User: The target is a dinitrogenase iron-molybdenum cofactor biosynthesis domain-containing protein from Prolixibacteraceae.

Target sequence: MRIAVTTSNGEKVDQHFGKATSFNIYDVEDGALKMVDLRQVESYCECEDGEPVEPNHKFKQDRFSKVKETIKDCEKLYTLQIGDVPKEKLEIVGIAVQECKCAIDKIPNCKGECK

Starting antibody Fv, numbered sequentially along each chain: VH: EVQLVESGGGLVQPGGSLRLSCAASGFTFSNDKMNWVRQAPGKGLEWVGEIRGHPRVSTTHYAESVKGRFTISRDDSKNSLYLQMNSLKTEDTAVYYCARLPFDLVIRGGNPDNKSPWGQGTTVTVSS VL: DIVMTQTPLSLSVTPGQPASISCKSSQSFVPPFGISFLNWVLQKPGQSPQRLIYEASKRDSGVPDRFSGSGSGTDFTLKISRVEAEDVGVYYCMQLIQPPTFGQGTKLEIK

Structure prediction before any mutation:
Amino acid sequence: MRIAVTTSNGEKVDQHFGKATSFNIYDVEDGALKMVDLRQVESYCECEDGEPVEPNHKFKQDRFSKVKETIKDCEKLYTLQIGDVPKEKLEIVGIAVQECKCAIDKIPNCKGECK
Amino acid sequence: EVQLVESGGGLVQPGGSLRLSCAASGFTFSNDKMNWVRQAPGKGLEWVGEIRGHPRVSTTHYAESVKGRFTISRDDSKNSLYLQMNSLKTEDTAVYYCARLPFDLVIRGGNPDNKSPWGQGTTVTVSS
Amino acid sequence: DIVMTQTPLSLSVTPGQPASISCKSSQSFVPPFGISFLNWVLQKPGQSPQRLIYEASKRDSGVPDRFSGSGSGTDFTLKISRVEAEDVGVYYCMQLIQPPTFGQGTKLEIK
Repeated sequence: MRIAVTTSNGEKVDQHFGKATSFNIYDVEDGALKMVDLRQVESYCECEDGEPVEPNHKFKQDRFSKVKETIKDCEKLYTLQIGDVPKEKLEIVGIAVQECKCAIDKIPNCKGECK
Repeated sequence: EVQLVESGGGLVQPGGSLRLSCAASGFTFSNDKMNWVRQAPGKGLEWVGEIRGHPRVSTTHYAESVKGRFTISRDDSKNSLYLQMNSLKTEDTAVYYCARLPFDLVIRGGNPDNKSPWGQGTTVTVSS
Repeated sequence: DIVMTQTPLSLSVTPGQPASISCKSSQSFVPPFGISFLNWVLQKPGQSPQRLIYEASKRDSGVPDRFSGSGSGTDFTLKISRVEAEDVGVYYCMQLIQPPTFGQGTKLEIK
């Protein structure tokens, strides 16, 4: 299973989807975790640092398309938080979304939920 | 024995097209990345692009110098990698290598697949 | 793009003497858990490139232990403790963060 993670340090899922400028890409197999890529992306949200990302923010199709293309090979996204619209759009294209503030090295042992 | 063999190089005029092939033996293209790297005469190595396989969809990335002109594809049933080059320019003249450049950061468990073969190269000459 | 700068670009060494090659990146790319995304690649005369060092400091299978890599952050070094005639060629550092980029290469010759 290939997953994308929004993280500032590679230790915890700690970045909001809208503010992330990169994705850590991992392969998860039989309790093993291997980082296989680090992909740069233009952030989905043009929000300033410290400002909340609002769920009713106008959907930006061109930025969503860039994010989708960047992680289209991933089956699941782990992110700290994500707005309802981009979450639904990702799930429509077959990318499951898990919101969490969890340790990345514990993801292989998760049964669908990480804290 | 792990081996990569490129083919399809030749002489082509500016604006022309050429398709390179890379055949793997001794290993299968897994879900890992395969790469094209080129070397102009008397110059250093330049990464051209990559393709990563996946059961659902492959992903590709390209150097800015070739984006929009070159397309990387793969055929897993033939264990082969391809580079379609369009709108060729004289600066595309180079030896083209296919290579496996693994990004192997094992975080937890598992064994890394760490082999990094390069092919022998195939020469592309773009001139009038 | 991350620019990789090698020094020196050419190096002439008496056999048995040490050699050292520097590679500097235009930005830090220290990965999570302190692992670096830097390889060293050798292209011997008339041959295709081959990887020597991965993750900045790990030798590939079959690479002699006279080769060692070190560094982190933006500064990386390849050292050859005693140069042999078979070590002649062009050495490239390469970073693997997208898009991957190479240094200009360092040509090693025997005096």

Expert: The structures and binding effects here come from model predictions, so experiments might show something different.

User: What happens with VH D32K and H54G together?

Expert: VH D32 in CDR-H1 has no stable target contact, while VH H54 in CDR-H2 rests against target R2. Predicted affinity rises, and both swaps are carried forward. The lysine makes no lasting contact and the glycine only grazes R2, but the VH G53 backbone now hydrogen-bonds to R2, and VH P55 meets target E75. The salt bridge from VH D104 to target K34 is lost. Glycine may let the loop settle closer, though neither swap can be credited alone.

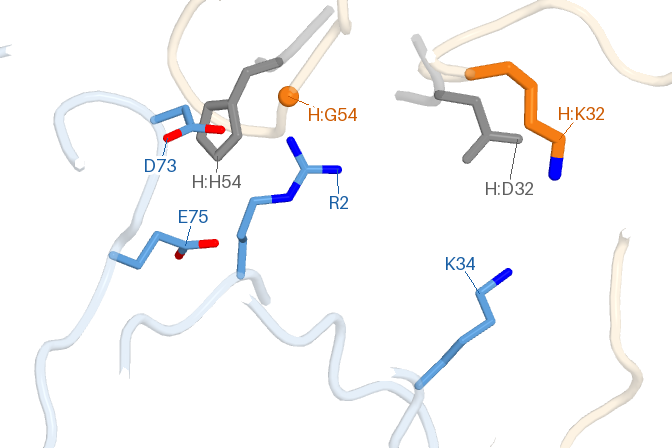
VH H54G and D32K with target R2, K34, D73 and E75, showing old side chains in gray, new ones in orange and target residues in blue. Only one of the repeated predictions is pictured each time, with dashes for its possible hydrogen bonds; the description keeps to bonds found in a majority of the models.

User: What about VH R52L with G109E?

Expert: VH R52 in CDR-H2 touches target R2 and V36 and hydrogen-bonds to the V36 backbone, despite the nearby positive charges of R2 and R39. VH G109 in CDR-H3 skims target A32. Predicted binding is weaker than for the best design so far. Leucine still touches R2 but cannot form the hydrogen bond, and the glutamate finds no steady partner. Relieving charge repulsion may not repay the lost contacts, although either swap could be responsible.

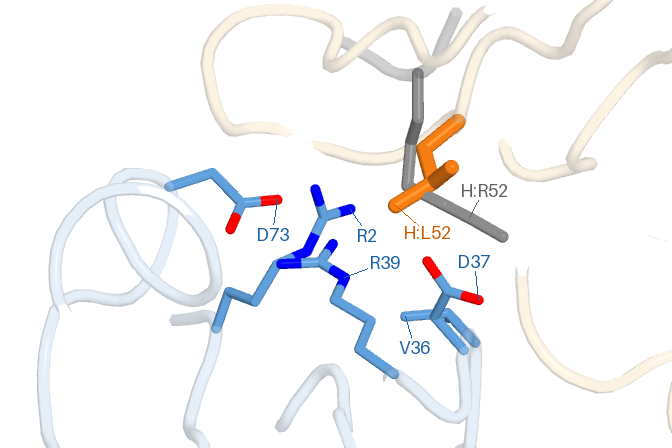
VH R52L with target R2, V36, D37, R39 and D73.

User: How does VH I107L fare?

Expert: This CDR-H3 isoleucine lies against target Y26, L33 and M35, with a backbone hydrogen bond to L33. The mutant is inferior by the score. Leucine keeps that bond and the Y26 and L33 contacts but loses M35, suggesting that side-chain shape matters on this hydrophobic patch.

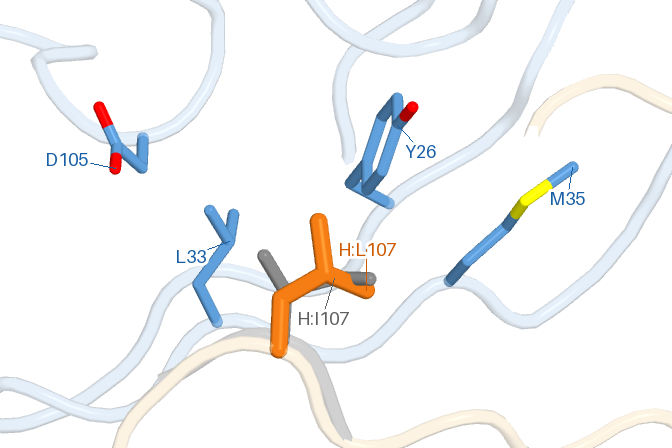
VH I107L with target Y26, L33, M35 and D105.

User: And VH P55Y with F103H?

Expert: VH P55 in CDR-H2 contacts target R2 and E75, and VH F103 in CDR-H3 covers the target strand from M35 to L38. Predicted affinity falls sharply. The complex cannot be modelled reliably, so there are no new contacts to interpret. A more polar residue on the strand, or a bulky ring replacing proline, might be to blame.

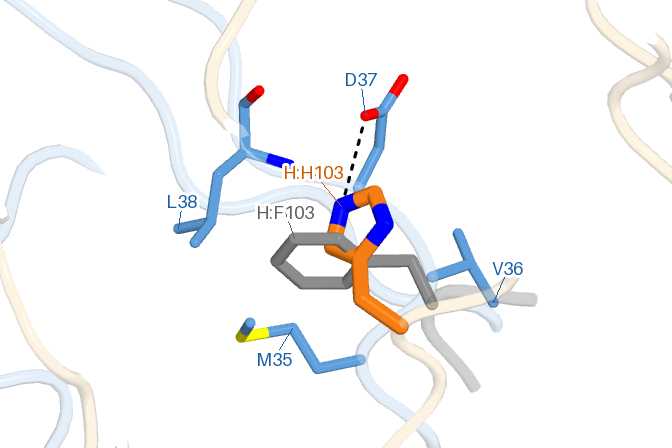
VH F103H with target M35, V36, D37 and L38.

User: What does VH F103Q do alone?

Expert: It replaces the same ring lying along target M35 to L38. Predicted binding is reduced. Glutamine only brushes M35, V36 and D37, and the return of the salt bridge between VH D104 and target K34 does not compensate. This position probably needs a nonpolar surface against the strand.

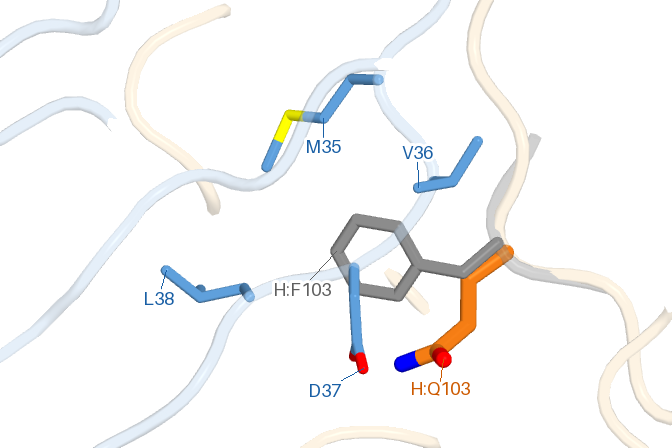
VH F103Q beside target M35 through L38.

User: What about VH R56V?

Expert: This CDR-H2 arginine hydrogen-bonds to the backbone of target K72, V93 and G94, and leans on D73, E75 and G94. Predicted binding is essentially unchanged, so arginine stays. Valine keeps only the E75 contact, and the contacts do not explain why losing so much costs so little.

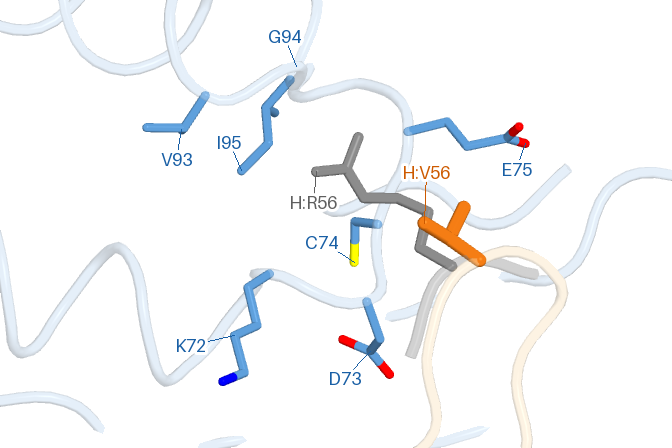
VH R56V with target K72 through E75 and V93 through I95.

User: How does VL P31A compare?

Expert: VL P31 in CDR-L1 has no persistent contact with the target. Predicted binding is improved, and the swap joins the best design so far. Alanine makes no steady contact either, but its neighbor VL P32 now sits against target G10. The effect is probably indirect, with the removal of a rigid proline letting the loop adjust.

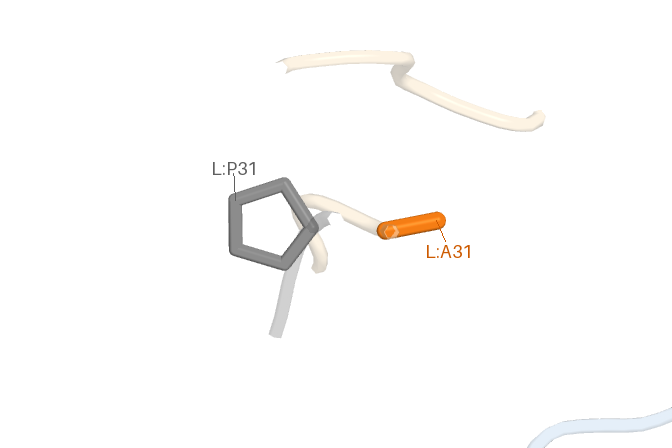
VL P31A, with no target residue close enough to be drawn.

User: And VL P32S, next door?

Expert: VL P32 rests on target G10 and M35. With serine, predicted affinity falls. The new side chain makes only glancing contact with those residues and with N9, N24 and Y26. Proline's nonpolar ring likely provides a snug fit that a small polar residue cannot match.

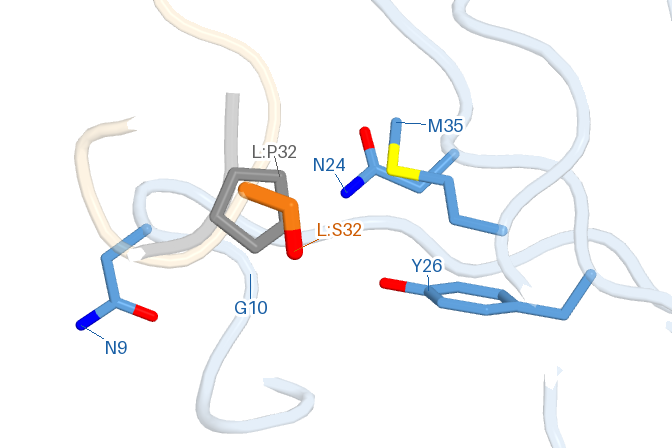
VL P32S with target N9, G10, N24, Y26 and M35.

User: What happens with VH P55R?

Expert: The proline touches target R2 and E75. This mutant is about level by the score and is not adopted. Arginine gives up both contacts and just reaches target M1, which suggests that the proline's packing is not essential.

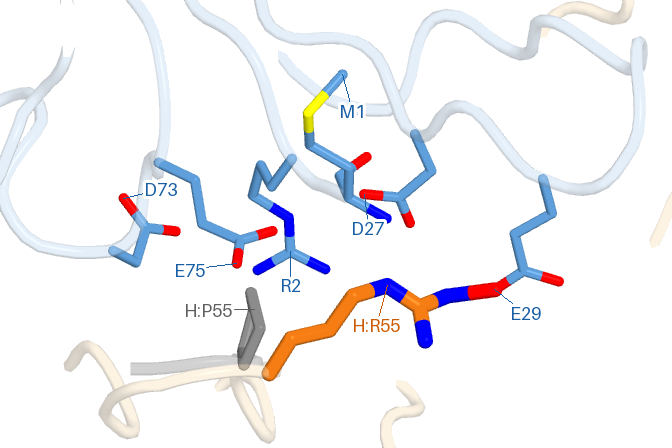
VH P55R with target M1, R2, D27, E29, D73 and E75.

User: What about VH I107M with VL I97V?

Expert: VH I107 sits on target Y26, L33 and M35, while VL I97 in CDR-L3 meets target L38 and Q40. Predicted binding is about the same, so both isoleucines remain. Methionine preserves the patch and the L33 backbone bond and adds K34, while valine keeps both partners. Unlike leucine, methionine retains M35, which may explain the tolerance, although the paired swaps could offset each other.

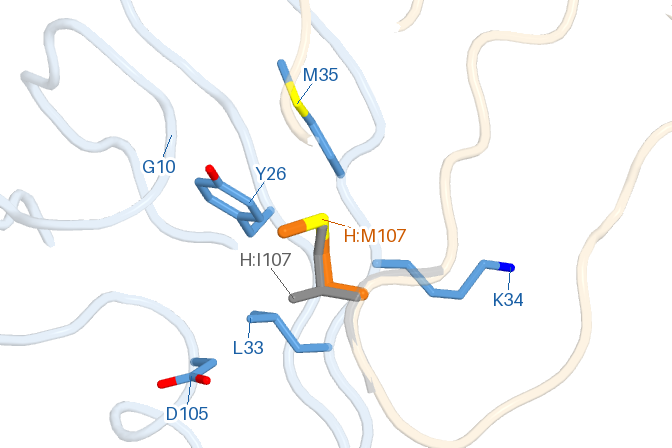
VH I107M with target G10, Y26, L33, K34, M35 and D105.

User: How do VH R56L and G110V fare together?

Expert: VH R56 bonds to the target backbone at K72, C74, V93 and G94, and VH G110 in CDR-H3 lightly touches target A32. Predicted binding is much weaker, and no dependable bound arrangement emerges. Since valine is tolerated at VH 56, suspicion falls on the loss of glycine, which may permit a tight loop conformation. The pair does not establish that.

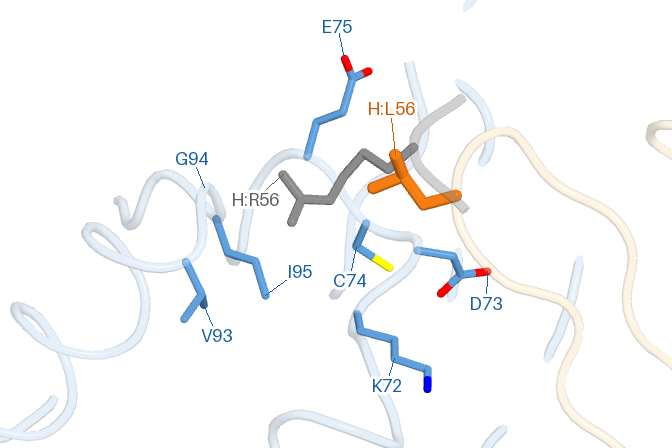
VH R56L with target K72 through E75 and V93 through I95.

User: And VH R52Y with VL P32H?

Expert: In the best design so far, VH R52 forms a salt bridge with target D37, bonds to the V36 backbone and touches R2. VL P32 contacts target G10 and M35. By the score, this mutant is inferior. Tyrosine hydrogen-bonds to D37 and R39, and histidine keeps the proline's contacts while bonding to the G10 backbone. Those gains may not cover the lost salt bridge and reduced packing by VH P55 and R56, but the two swaps cannot be separated.

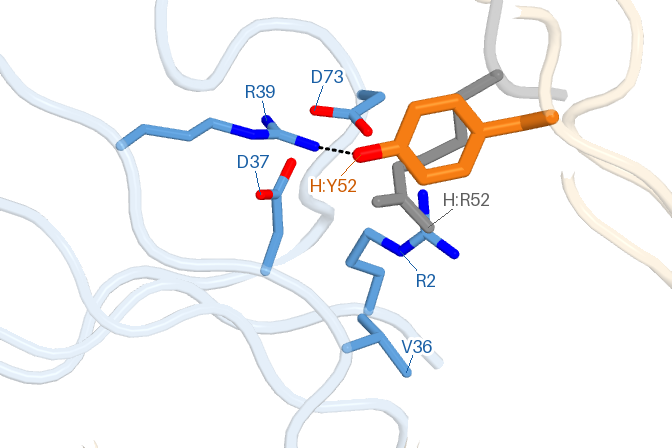
VH R52Y with target R2, V36, D37, R39 and D73.

User: What do VH S58R and G110R do?

Expert: VH S58 in CDR-H2 has no regular target partner, and VH G110 grazes target A32. Predicted binding is greatly reduced. Neither arginine engages the target steadily, and VH R52 shifts from target R2 and V36 toward R39. Both mutants replacing VH G110 fare badly, consistent with a need for glycine, though each carries another swap.

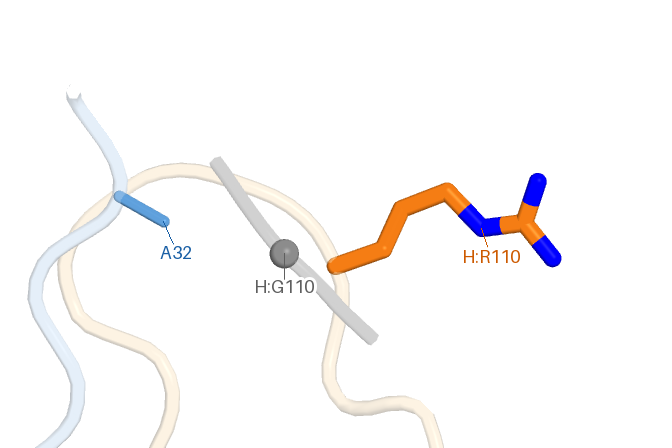
VH G110R with target A32.

User: What about VH R108N?

Expert: This CDR-H3 arginine pairs its backbone with that of target L33, lies against target D105 and hydrogen-bonds to the D105 backbone. Predicted affinity falls steeply. Asparagine keeps both bonds but loses the packing on D105, and VH V106 loses contact with target K34. Arginine's reach, and perhaps its positive charge near the acidic D105, seems to matter beyond those bonds.

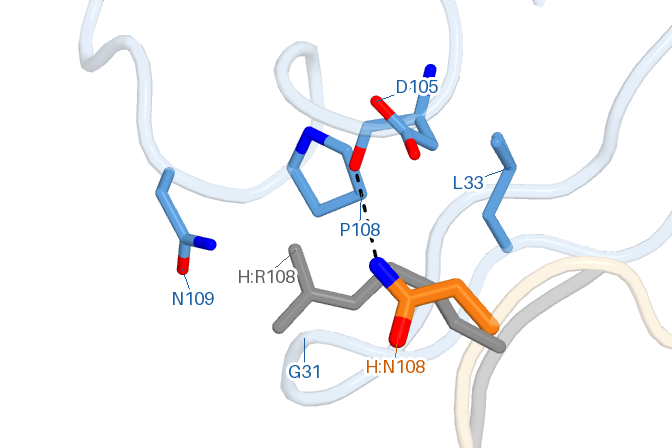
VH R108N with target G31, L33, D105, P108 and N109.

User: And if VH R108N comes with VH G53Q?

Expert: VH G53 in CDR-H2 bonds through its backbone to target R2, while VH R108 holds target L33 and D105. Predicted binding is far weaker than for the best design so far. Glutamine loses the R2 bond, and asparagine engages L33 but leaves D105. Because VH R108N is so costly alone, the glutamine's share is unclear.

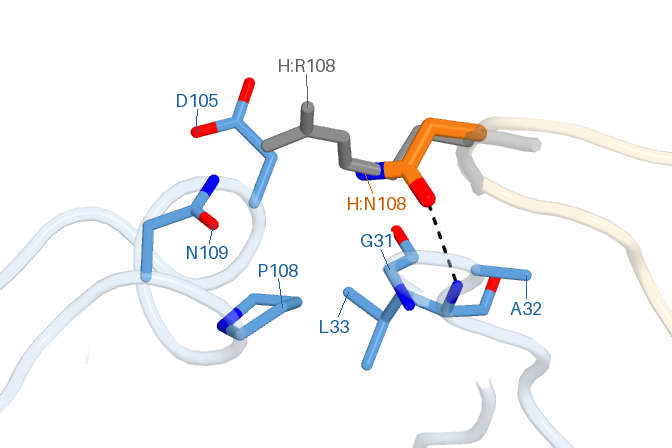
VH R108N with target G31, A32, L33, D105, P108 and N109.

User: How does VH F103I compare?

Expert: The phenylalanine spans target M35, V36, D37 and L38. Predicted binding is stronger, and the swap is kept. Isoleucine covers M35 through D37 and lets go of L38. VH K33 gains a salt bridge to D37, while VH R52 trades target R2 and V36 for R39 and the T70 backbone. A compact hydrophobic residue may preserve the packing that glutamine loses while giving its neighbors room to rearrange.

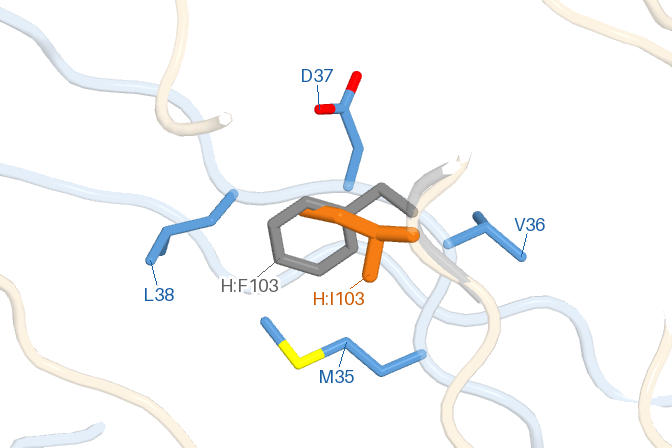
VH F103I with target M35, V36, D37 and L38.

User: What happens with VH D104W?

Expert: In the best design so far, this CDR-H3 aspartate forms a salt bridge with target K34. The mutant is markedly inferior by the score. Tryptophan lies against K34 and V36, but the bridge disappears, as do the contacts of VH V106 and VH N111 with K34. The bulky ring probably disrupts the whole arrangement around that lysine.

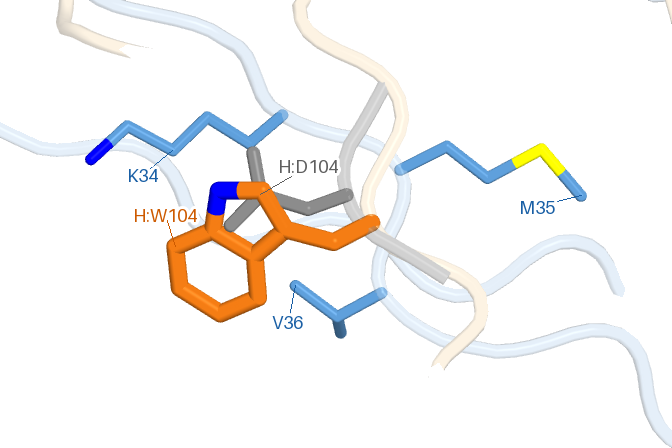
VH D104W with target K34, M35 and V36.

User: Which design ranks highest overall?

Expert: It combines VH D32K, H54G and F103I with VL P31A. Its predicted binding is much stronger than the starting design's, and its interface is modelled with confidence.

Its sequence is: VH: EVQLVESGGGLVQPGGSLRLSCAASGFTFSNKKMNWVRQAPGKGLEWVGEIRGGPRVSTTHYAESVKGRFTISRDDSKNSLYLQMNSLKTEDTAVYYCARLPIDLVIRGGNPDNKSPWGQGTTVTVSS VL: DIVMTQTPLSLSVTPGQPASISCKSSQSFVAPFGISFLNWVLQKPGQSPQRLIYEASKRDSGVPDRFSGSGSGTDFTLKISRVEAEDVGVYYCMQLIQPPTFGQGTKLEIK

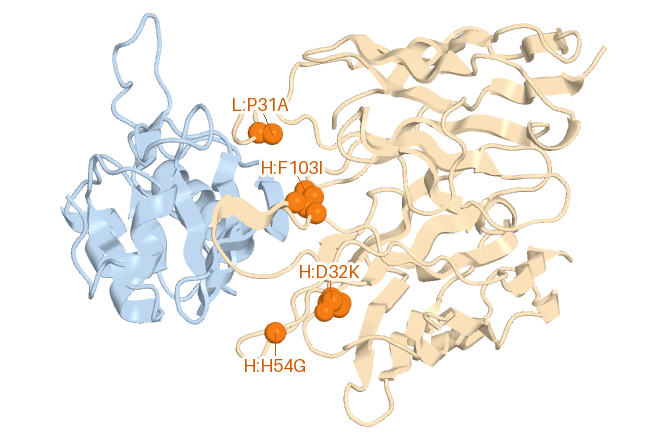
The whole final complex, with the target in pale blue, the binder in pale orange and side chains that differ from the start as orange spheres.

User: What does this target want from a binder?

Expert: The predictions favor a CDR-H3 running along the target strand from L33 to D37, held by backbone hydrogen bonds from VH L105, I107 and R108. They prefer a compact hydrophobic isoleucine at VH 103, aspartate at VH 104 facing target K34, and a long arginine at VH 108 reaching target D105 and N109. At VH 107, isoleucine suits the patch around target Y26, and methionine appears tolerable.

Around that core, the preferred design has VH K33 paired with target D37, VH R52 paired with target D73, and glycines at VH 53 and 54, though the evidence for VH 52 to 54 comes only from paired swaps. Alanine is favored at VL 31, beside a VL P32 that rests on target G10 and M35. VH 55 and 56 each tolerate a swap that sheds contacts.

The predictions argue against polar residues at VH 103, tryptophan at VH 104, leucine at VH 107, asparagine at VH 108, serine at VL 32 and, less certainly, replacing VH G110.